# Designing a minibinder against carboxymuconolactone decarboxylase

The target is carboxymuconolactone decarboxylase, or possibly one domain of it.

Target sequence: MARVPLLEADDLPEEYRYLFTENDVGDAHIFQAMANAPELLQWYMRYSTRLWDVLPAREREVVILAAARALEHEYEWHQHVRLGREAGVTDAEITAISEGDLAALSDRDAALVTYARSVALGDPRDGDHDRLGEYYDVETVVGVAMLVAHYVATARVLDAFDVATEEAFVGWRP

Starting binder sequence: GKERIRRRIIEFLRENYGPEEYERHKRDLNYYLDRDDFGFKNIDLDSPDGLRFFMFIFVGVPLTPEDAEEILR

Structure prediction before any mutation:
Amino acid sequence: MARVPLLEADDLPEEYRYLFTENDVGDAHIFQAMANAPELLQWYMRYSTRLWDVLPAREREVVILAAARALEHEYEWHQHVRLGREAGVTDAEITAISEGDLAALSDRDAALVTYARSVALGDPRDGDHDRLGEYYDVETVVGVAMLVAHYVATARVLDAFDVATEEAFVGWRP
Amino acid sequence: GKERIRRRIIEFLRENYGPEEYERHKRDLNYYLDRDDFGFKNIDLDSPDGLRFFMFIFVGVPLTPEDAEEILR
Repeated sequence: MARVPLLEADDLPEEYRYLFTENDVGDAHIFQAMANAPELLQWYMRYSTRLWDVLPAREREVVILAAARALEHEYEWHQHVRLGREAGVTDAEITAISEGDLAALSDRDAALVTYARSVALGDPRDGDHDRLGEYYDVETVVGVAMLVAHYVATARVLDAFDVATEEAFVGWRP
Repeated sequence: GKERIRRRIIEFLRENYGPEEYERHKRDLNYYLDRDDFGFKNIDLDSPDGLRFFMFIFVGVPLTPEDAEEILR
């Protein structure tokens, strides 16, 4: 059971109710928990949405899956297996990320995965940075680092409130 | 549907922002309105609250409830 109430639209102050109305955002436990601080949730969503622009959707999800796997964070992995599939990440690629099988990935995806993992673990390496820079400009590299850091911070918040997946955990081996 | 909403939002932006902000917001509007690769894709743009959510969270343009109703009228 989460350490904070999991709120619904009717629980929110009237000015913030739109965050959960006429969309499916309010179905996610993470947002239900963060809605206890609805102004912060509004800015969190706005910032998260701008981070989506760092990379095309498929590559963005590759990065997030790599970070979630490195952190062994069930909630983030579970959500992003679904989102990754919707963005065109194949089951073979998800398995490769899960098992650390870089040879099963393109060189560019392997560079993204390696970078995301080392940043997520707090152990960034010159080689990982340089390799990613062969594929992306500096603005994009900064954005990838910020995206990974965002998911690290989000994982800490989820753990602080013991937020569970909305359904049974999908497992590490898809 | 989407093209009518786009035109109504552009009219709203033109009436409420100076030329530089208008062009920036219009660019961002078109960018996000034409995408379907985000996790929050079940946003009801034909409702005032769905439009408010989309406009602030994606486009960065806050709407009052009255603004959203006017755009949808």

Nothing here has been measured: all structures and effects on binding are computed predictions.

## Helix 3 and its neighbouring loops

Trial 1 makes F53Q and I57A in helix 3 of the starting binder, which serves as the first working design. In their presence, predicted binding to the target appears greatly diminished. Binder F53 normally sits among target Y18, L19, V25 and M45, while binder I57 rests against target M45 and forms a backbone hydrogen bond with target R46. The variant cannot be placed on the target with confidence. A polar glutamine and a small alanine probably cover this hydrophobic patch poorly, though their effects cannot be separated.

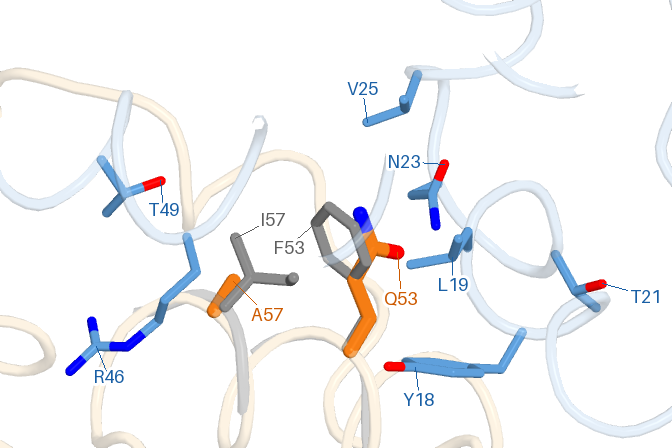
F53Q and I57A laid onto the earlier design's pose, with old side chains gray, new ones orange and target residues, including Y18, L19, V25 and R46, blue. The close-ups each come from a single predicted structure, whose polar contacts are dashed; a bond that most other predictions lack is treated as absent in the text.

Trial 2 pairs F53R with F56L. Relative to the working design, they greatly weaken the predicted association. Binder F56 lies one helical turn from F53, against target Q42 and W43. With both rings replaced, no reliable arrangement emerges from which to read new contacts. Burying the charge of arginine in a hydrophobic patch is a plausible cost, but the leucine may also contribute.

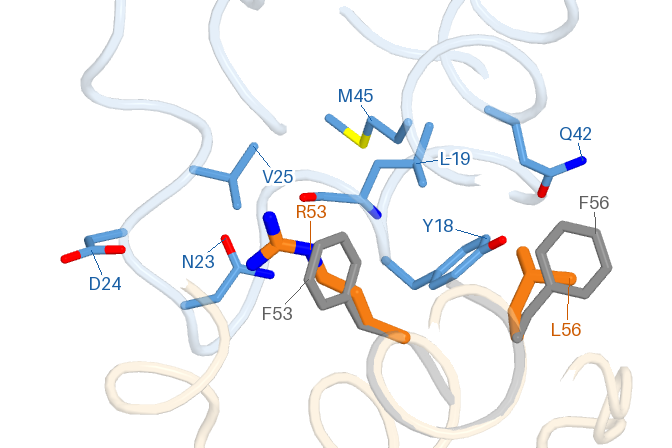
F53R and F56L laid onto the earlier design's pose, near target Y18, L19, V25, Q42 and M45.

Trial 3 combines F38I, in the loop before helix 3, with F53N. The pair strongly disfavors binding in the model. Binder F38 originally leans against target W52, so aromatic rings disappear from separate parts of the interface, and the binder's position becomes uncertain. Asparagine seems too short and polar to do the job of F53, although this trial does not isolate it.

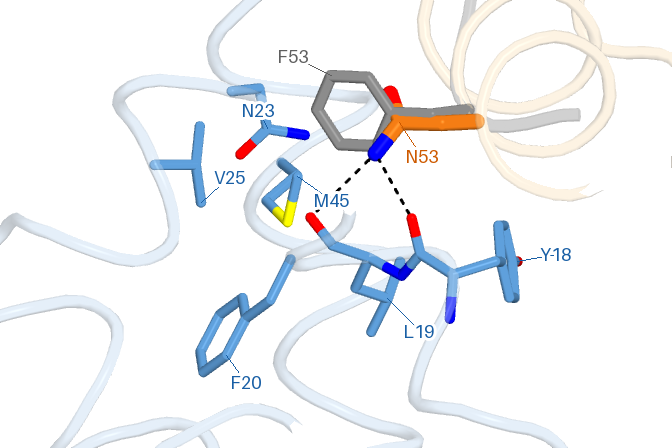
F53N beside target Y18, L19, F20, V25 and M45.

Trial 4 tests I57H alone. With this mutation, modelled binding appears sharply reduced. The isoleucine offers target M45 a branched hydrocarbon surface, whereas histidine brings a flat, polar ring, and the variant finds no dependable fit. A single change is enough, which suggests that binder position 57 is sensitive to shape, polarity or both.

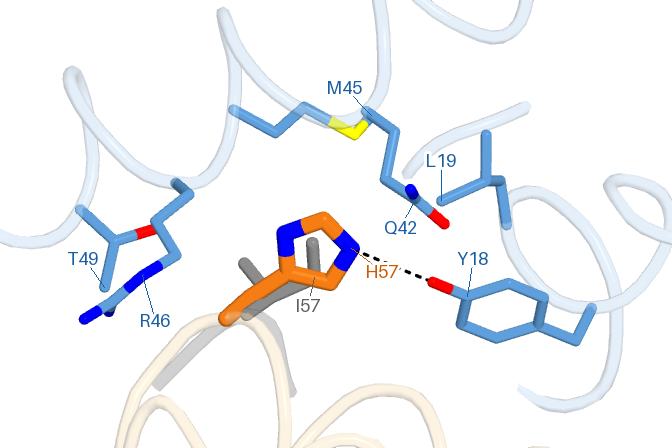
I57H with target L19, M45, R46 and T49 around it.

Trial 5 introduces G39I and I57Y. Compared with the working design, the predicted association is far weaker. Binder G39, in the loop, only grazes target W52 and L83, and the variant's contacts cannot be assigned reliably. Tyrosine may be too bulky for the space beside target M45, and isoleucine may crowd or stiffen the loop where glycine leaves it free.

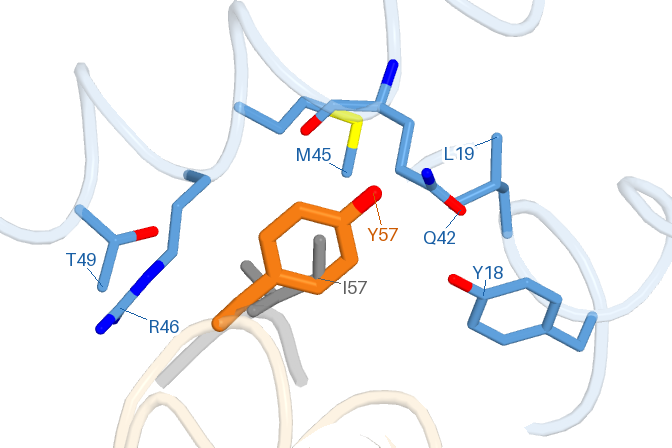
I57Y near target Y18, L19, M45, R46 and T49.

Trial 6 makes F56V alone. This mutation has a roughly neutral influence on predicted binding, and it is not carried forward. The valine gives up the ring's contacts with target Q42 and W43 and meets target Y18 instead, while binder I57 gains contact with target L19. The new packing may offset the loss, so an aromatic ring does not appear essential at binder position 56.

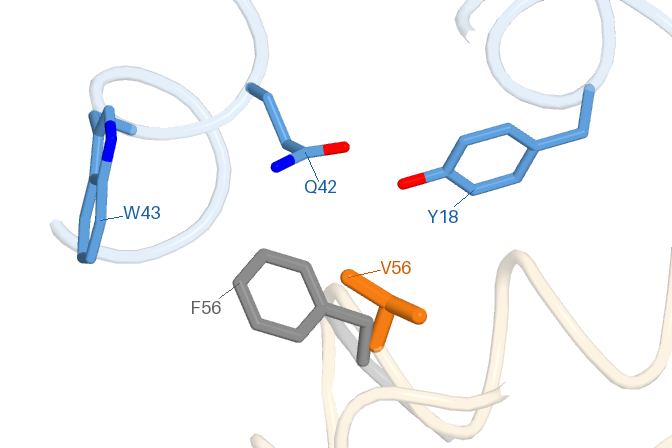
F56V with target Y18, Q42 and W43.

Trial 7 changes the loops at either end of helix 3 with S47A and P62K. In their presence, predicted binding appears enhanced, and both enter the working design. Binder A47 lies against target E22 just as the serine does. Binder P62 has no lasting contact, but the long, flexible lysine reaches target Q42 and forms a hydrogen bond. Elsewhere, binder F40 gains contact with target M45, and binder F56 gains a backbone hydrogen bond to target R46. The lysine offers the more visible explanation, but neither mutation is tested separately.

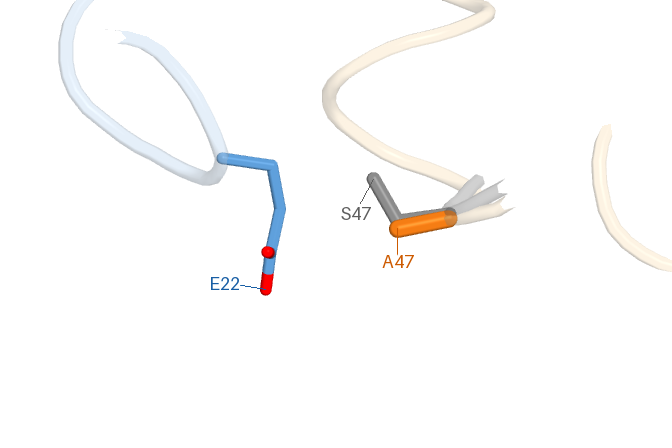
S47A next to target E22.

Trial 8 places F56H and V59E in helix 3. Relative to the updated working design, they greatly weaken the modelled association. Beforehand, binder F56 lies against target Q42 and W43, and binder V59 brushes target R46 and R50; afterwards, there is no trustworthy placement. Glutamate might seem a good partner for those arginines, but making both positions polar probably costs the helix too much hydrophobic surface.

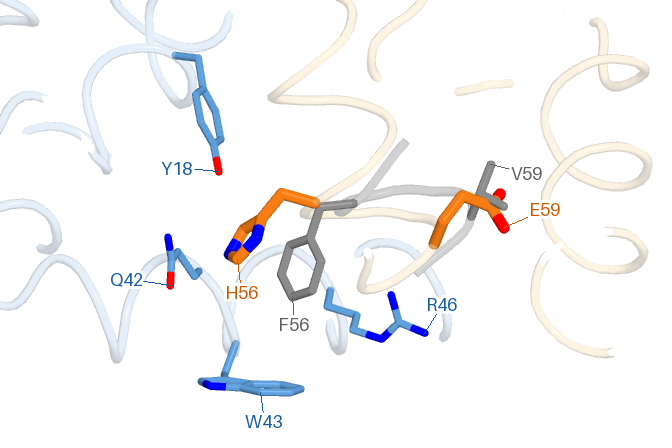
F56H and V59E near target Y18, Q42, W43 and R46.

## The central loop and the helices flanking it

Trial 9 makes F40Q and N42G in the central loop, which joins helices 2 and 3. Together they have little net influence on predicted binding, and the working design stays as it is. Binder F40 nestles against target V25, F31 and M45, whereas the glutamine merely skims target E86. Binder N42 hydrogen bonds to target D24, whereas the glycine only lightly touches target E22, N23 and D24. Binder K41 gains contact with target V25, but binder Y32 loses target T49, and binder D37 loses its contact with target A57 and its backbone hydrogen bond to target R60. The contacts do not explain why these losses cost so little.

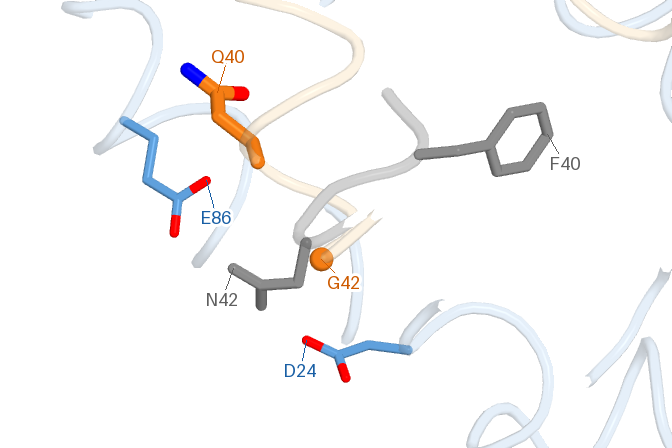
F40Q and N42G near target D24 and E86, with the old binder laid onto the new pose.

Trial 10 tests F53N by itself. In its presence, computed binding appears greatly diminished. Without the ring among target Y18, L19, V25 and M45, the binder has no well-defined position. The asparagine is therefore sufficient to cause a large loss. A need for hydrophobic bulk at binder position 53 would also fit the earlier variants carrying glutamine and arginine.

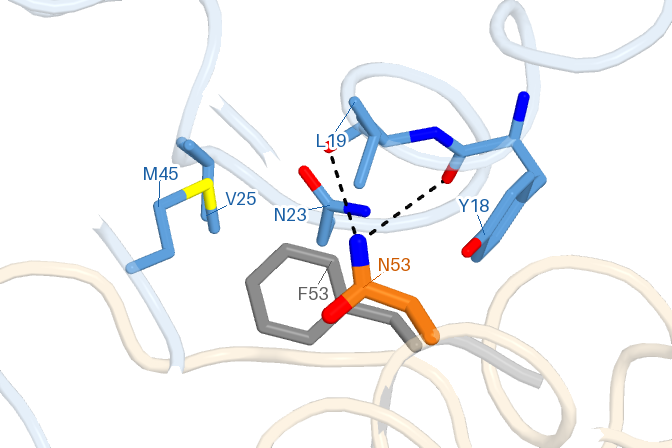
F53N among target Y18, L19, N23, V25 and M45.

Trial 11 tests N42G by itself. Relative to the working design, it strengthens the predicted association, and it is kept. The asparagine's hydrogen bond and packing with target D24 give way to a glancing contact. However, binder D49 and G50 gain backbone hydrogen bonds to target E22, whose negative charge now lies near binder D49 instead of binder D44. Glycine allows backbone shapes that other residues resist, and may let the loop and the start of helix 3 settle better. This benefit may have masked a cost of F40Q in trial 9.

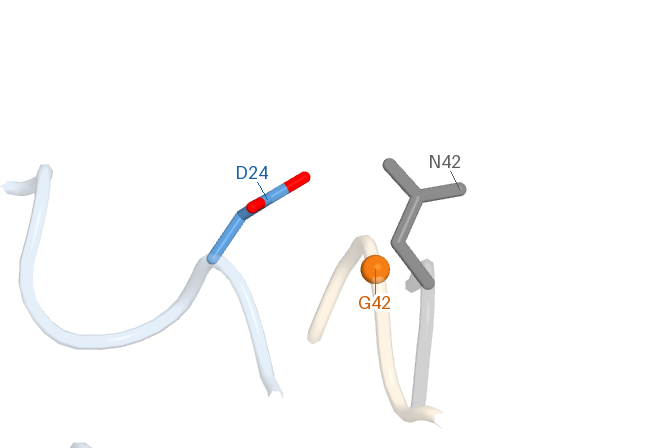
N42G beside target D24.

Trial 12 combines Y32N in helix 2 with G60S just after helix 3. The pair strongly disfavors modelled binding. Binder Y32 lies against target T49 and D53 and hydrogen bonds to target R50 and D53, while binder G60 makes only marginal contact with target R46. The variant yields no convincing complex. Asparagine probably lacks the tyrosine's reach and surface, but serine could also disturb the turn out of helix 3.

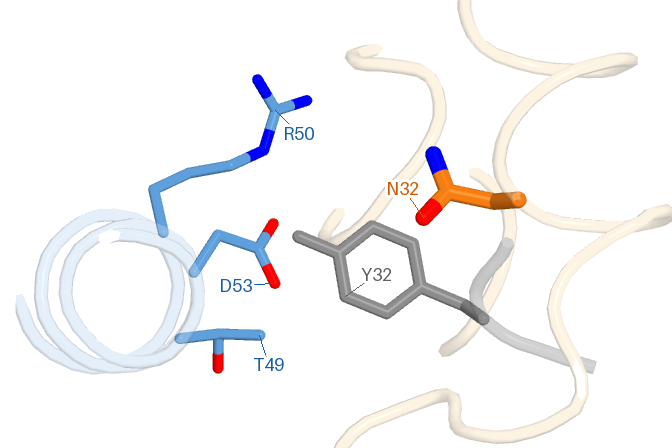
Y32N with target T49, R50 and D53.

Trial 13 makes F40Q and I43V in the central loop. With these mutations, predicted binding appears much reduced. Binder position 40 loses target V25, F31 and M45 and finds no steady replacement, while position 43 stays at the fringe of target E22 and N23. Binder D49 also loses its backbone hydrogen bond to target E22, and binder Y32 its contact with target T49. Loss of the ring is the likeliest cause, since the working design already has the benefit of N42G. Still, I43V is all that separates this variant from that of trial 9, and it may share the cost.

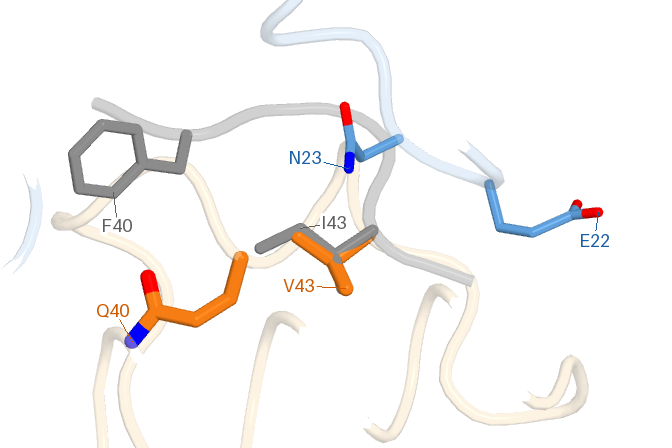
F40Q and I43V near target E22 and N23, with the old binder laid onto the new pose.

Trial 14 introduces Y31K in helix 2 and K41R in the central loop. Compared with the working design, they strengthen the computed association, and both are carried forward. At binder position 31, a salt bridge with target D53 replaces the tyrosine's hydrogen bond and packing. Binder R41 keeps the lysine's backbone hydrogen bond with target D24 and salt bridge with target E86, though it approaches the like charge of target R82. Binder D37 gains a salt bridge with target R60. Target T49 loses contact with binder Y32 but gains contact with binder F40 and a backbone hydrogen bond with binder I57. Better charge pairing may explain the gain, which belongs to the mutations jointly.

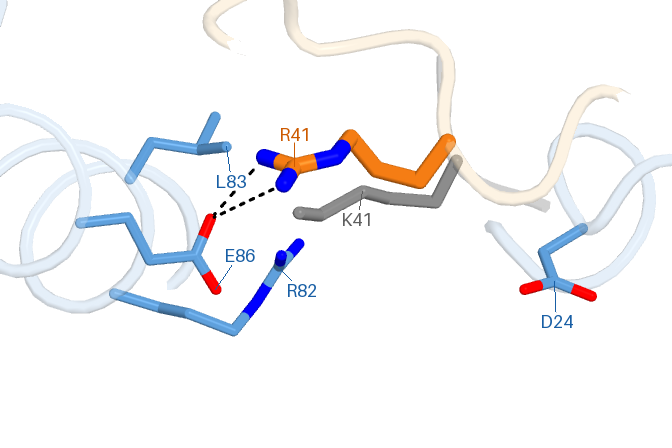
K41R with target D24, R82, L83 and E86.

## Helix 3 and the charged rim

Trial 15 pairs R52P in helix 3 with K62R in the following loop. These mutations strongly disfavor predicted binding. Binder R52 lies along target Y18, which the proline scarcely reaches, while binder R62 preserves the hydrogen bond to target Q42. Farther away, binder D37 loses its salt bridge with target R60, and binder D44 its packing against target E22. Proline lacks the amide hydrogen that a helix uses, so distortion of helix 3 is a reasonable inference, though an effect of K62R is not excluded.

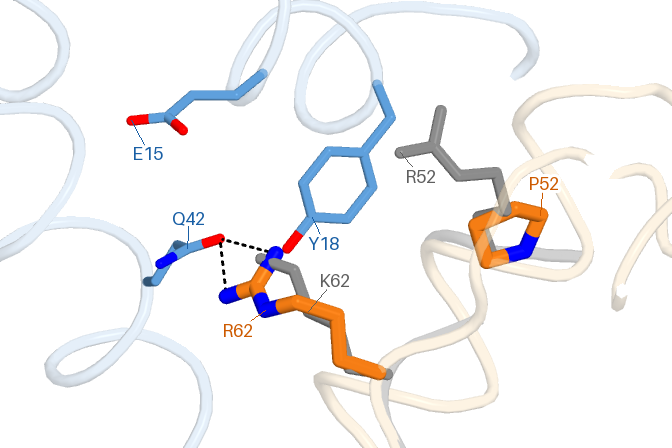
K62R and R52P near target E15, Y18 and Q42.

Trial 16 makes D37E and I57V. In their presence, modelled binding appears diminished. Binder E37 keeps the salt bridge with target R60, but not the backbone hydrogen bond to it or the contact with target A57. Binder V57 still meets target M45 and also touches target T49, while its backbone hydrogen bond shifts from target T49 to R46. Binder F40 loses target T49 and W52, and binder Y32 loses target R50. Both mutations preserve chemical character, so side-chain length probably matters at one or both positions.

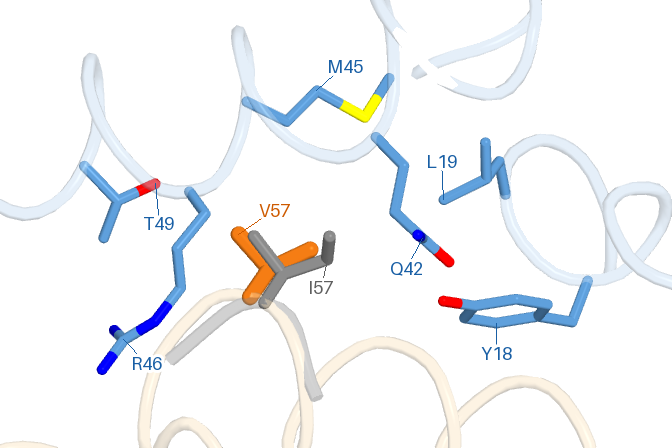
I57V beside target L19, M45, R46 and T49.

Trial 17 tests F58W in helix 3. Relative to the working design, it weakens the predicted association. Tryptophan retains the phenylalanine's contact with target T49 and backbone hydrogen bond to target R50, and binder I57 gains target L19. However, binder F38 and F40 both lose target W52, and binder D37 loses its backbone hydrogen bond to target R60. The larger ring may displace the central loop even though its own contacts look unchanged.

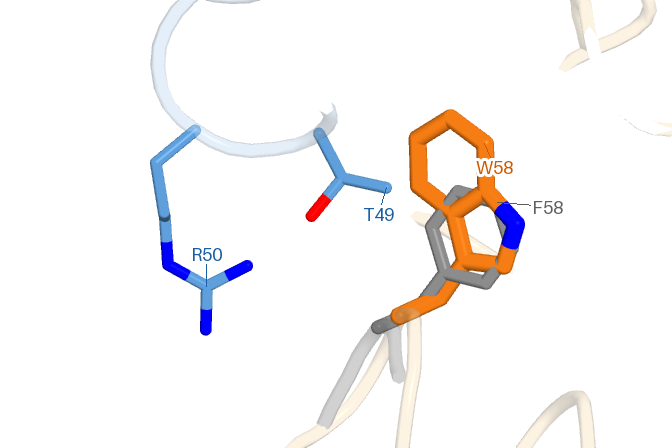
F58W with target T49 and R50.

## The interface as a whole

The best design is the one from trial 14, carrying Y31K, K41R, N42G, S47A and P62K. Its predicted binding is far better than that of the starting binder, and its interface is modelled with confidence.

Final binder sequence: GKERIRRRIIEFLRENYGPEEYERHKRDLNKYLDRDDFGFRGIDLDAPDGLRFFMFIFVGVKLTPEDAEEILR

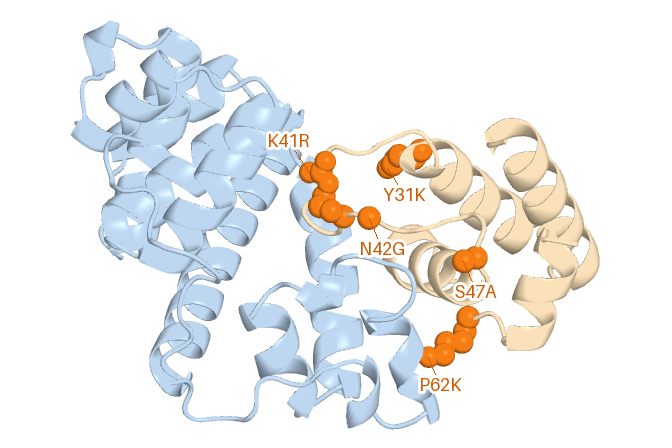
The whole final complex, with the target pale blue, the binder pale orange and side chains that differ from the start shown as orange spheres.

The predictions favor a hydrophobic centre built on binder F53, against target Y18, L19, V25 and M45, and binder I57, against target M45. Single mutations support both choices, and also favor phenylalanine over tryptophan at binder position 58. Binder F40 extends this surface to target F31, T49 and W52, with binder F38 and Y32 alongside, though the evidence for these rings comes from paired mutations. Binder position 56 accepts either phenylalanine or valine.

Around that centre, the predictions favor glycine at binder position 42 and complementary polar groups: binder K31 facing target D53, binder D37 facing target R60, binder R41 facing target E86, and binder K62 reaching target Q42. These polar residues, like binder A47 against target E22, are supported only in combination with other changes. The clearest things to avoid are polar side chains at binder positions 53 and 57 and extra bulk at 58. With less certainty, the predictions also argue against removing the rings at binder positions 32 and 40, making 56 and 59 polar together, or putting proline within helix 3.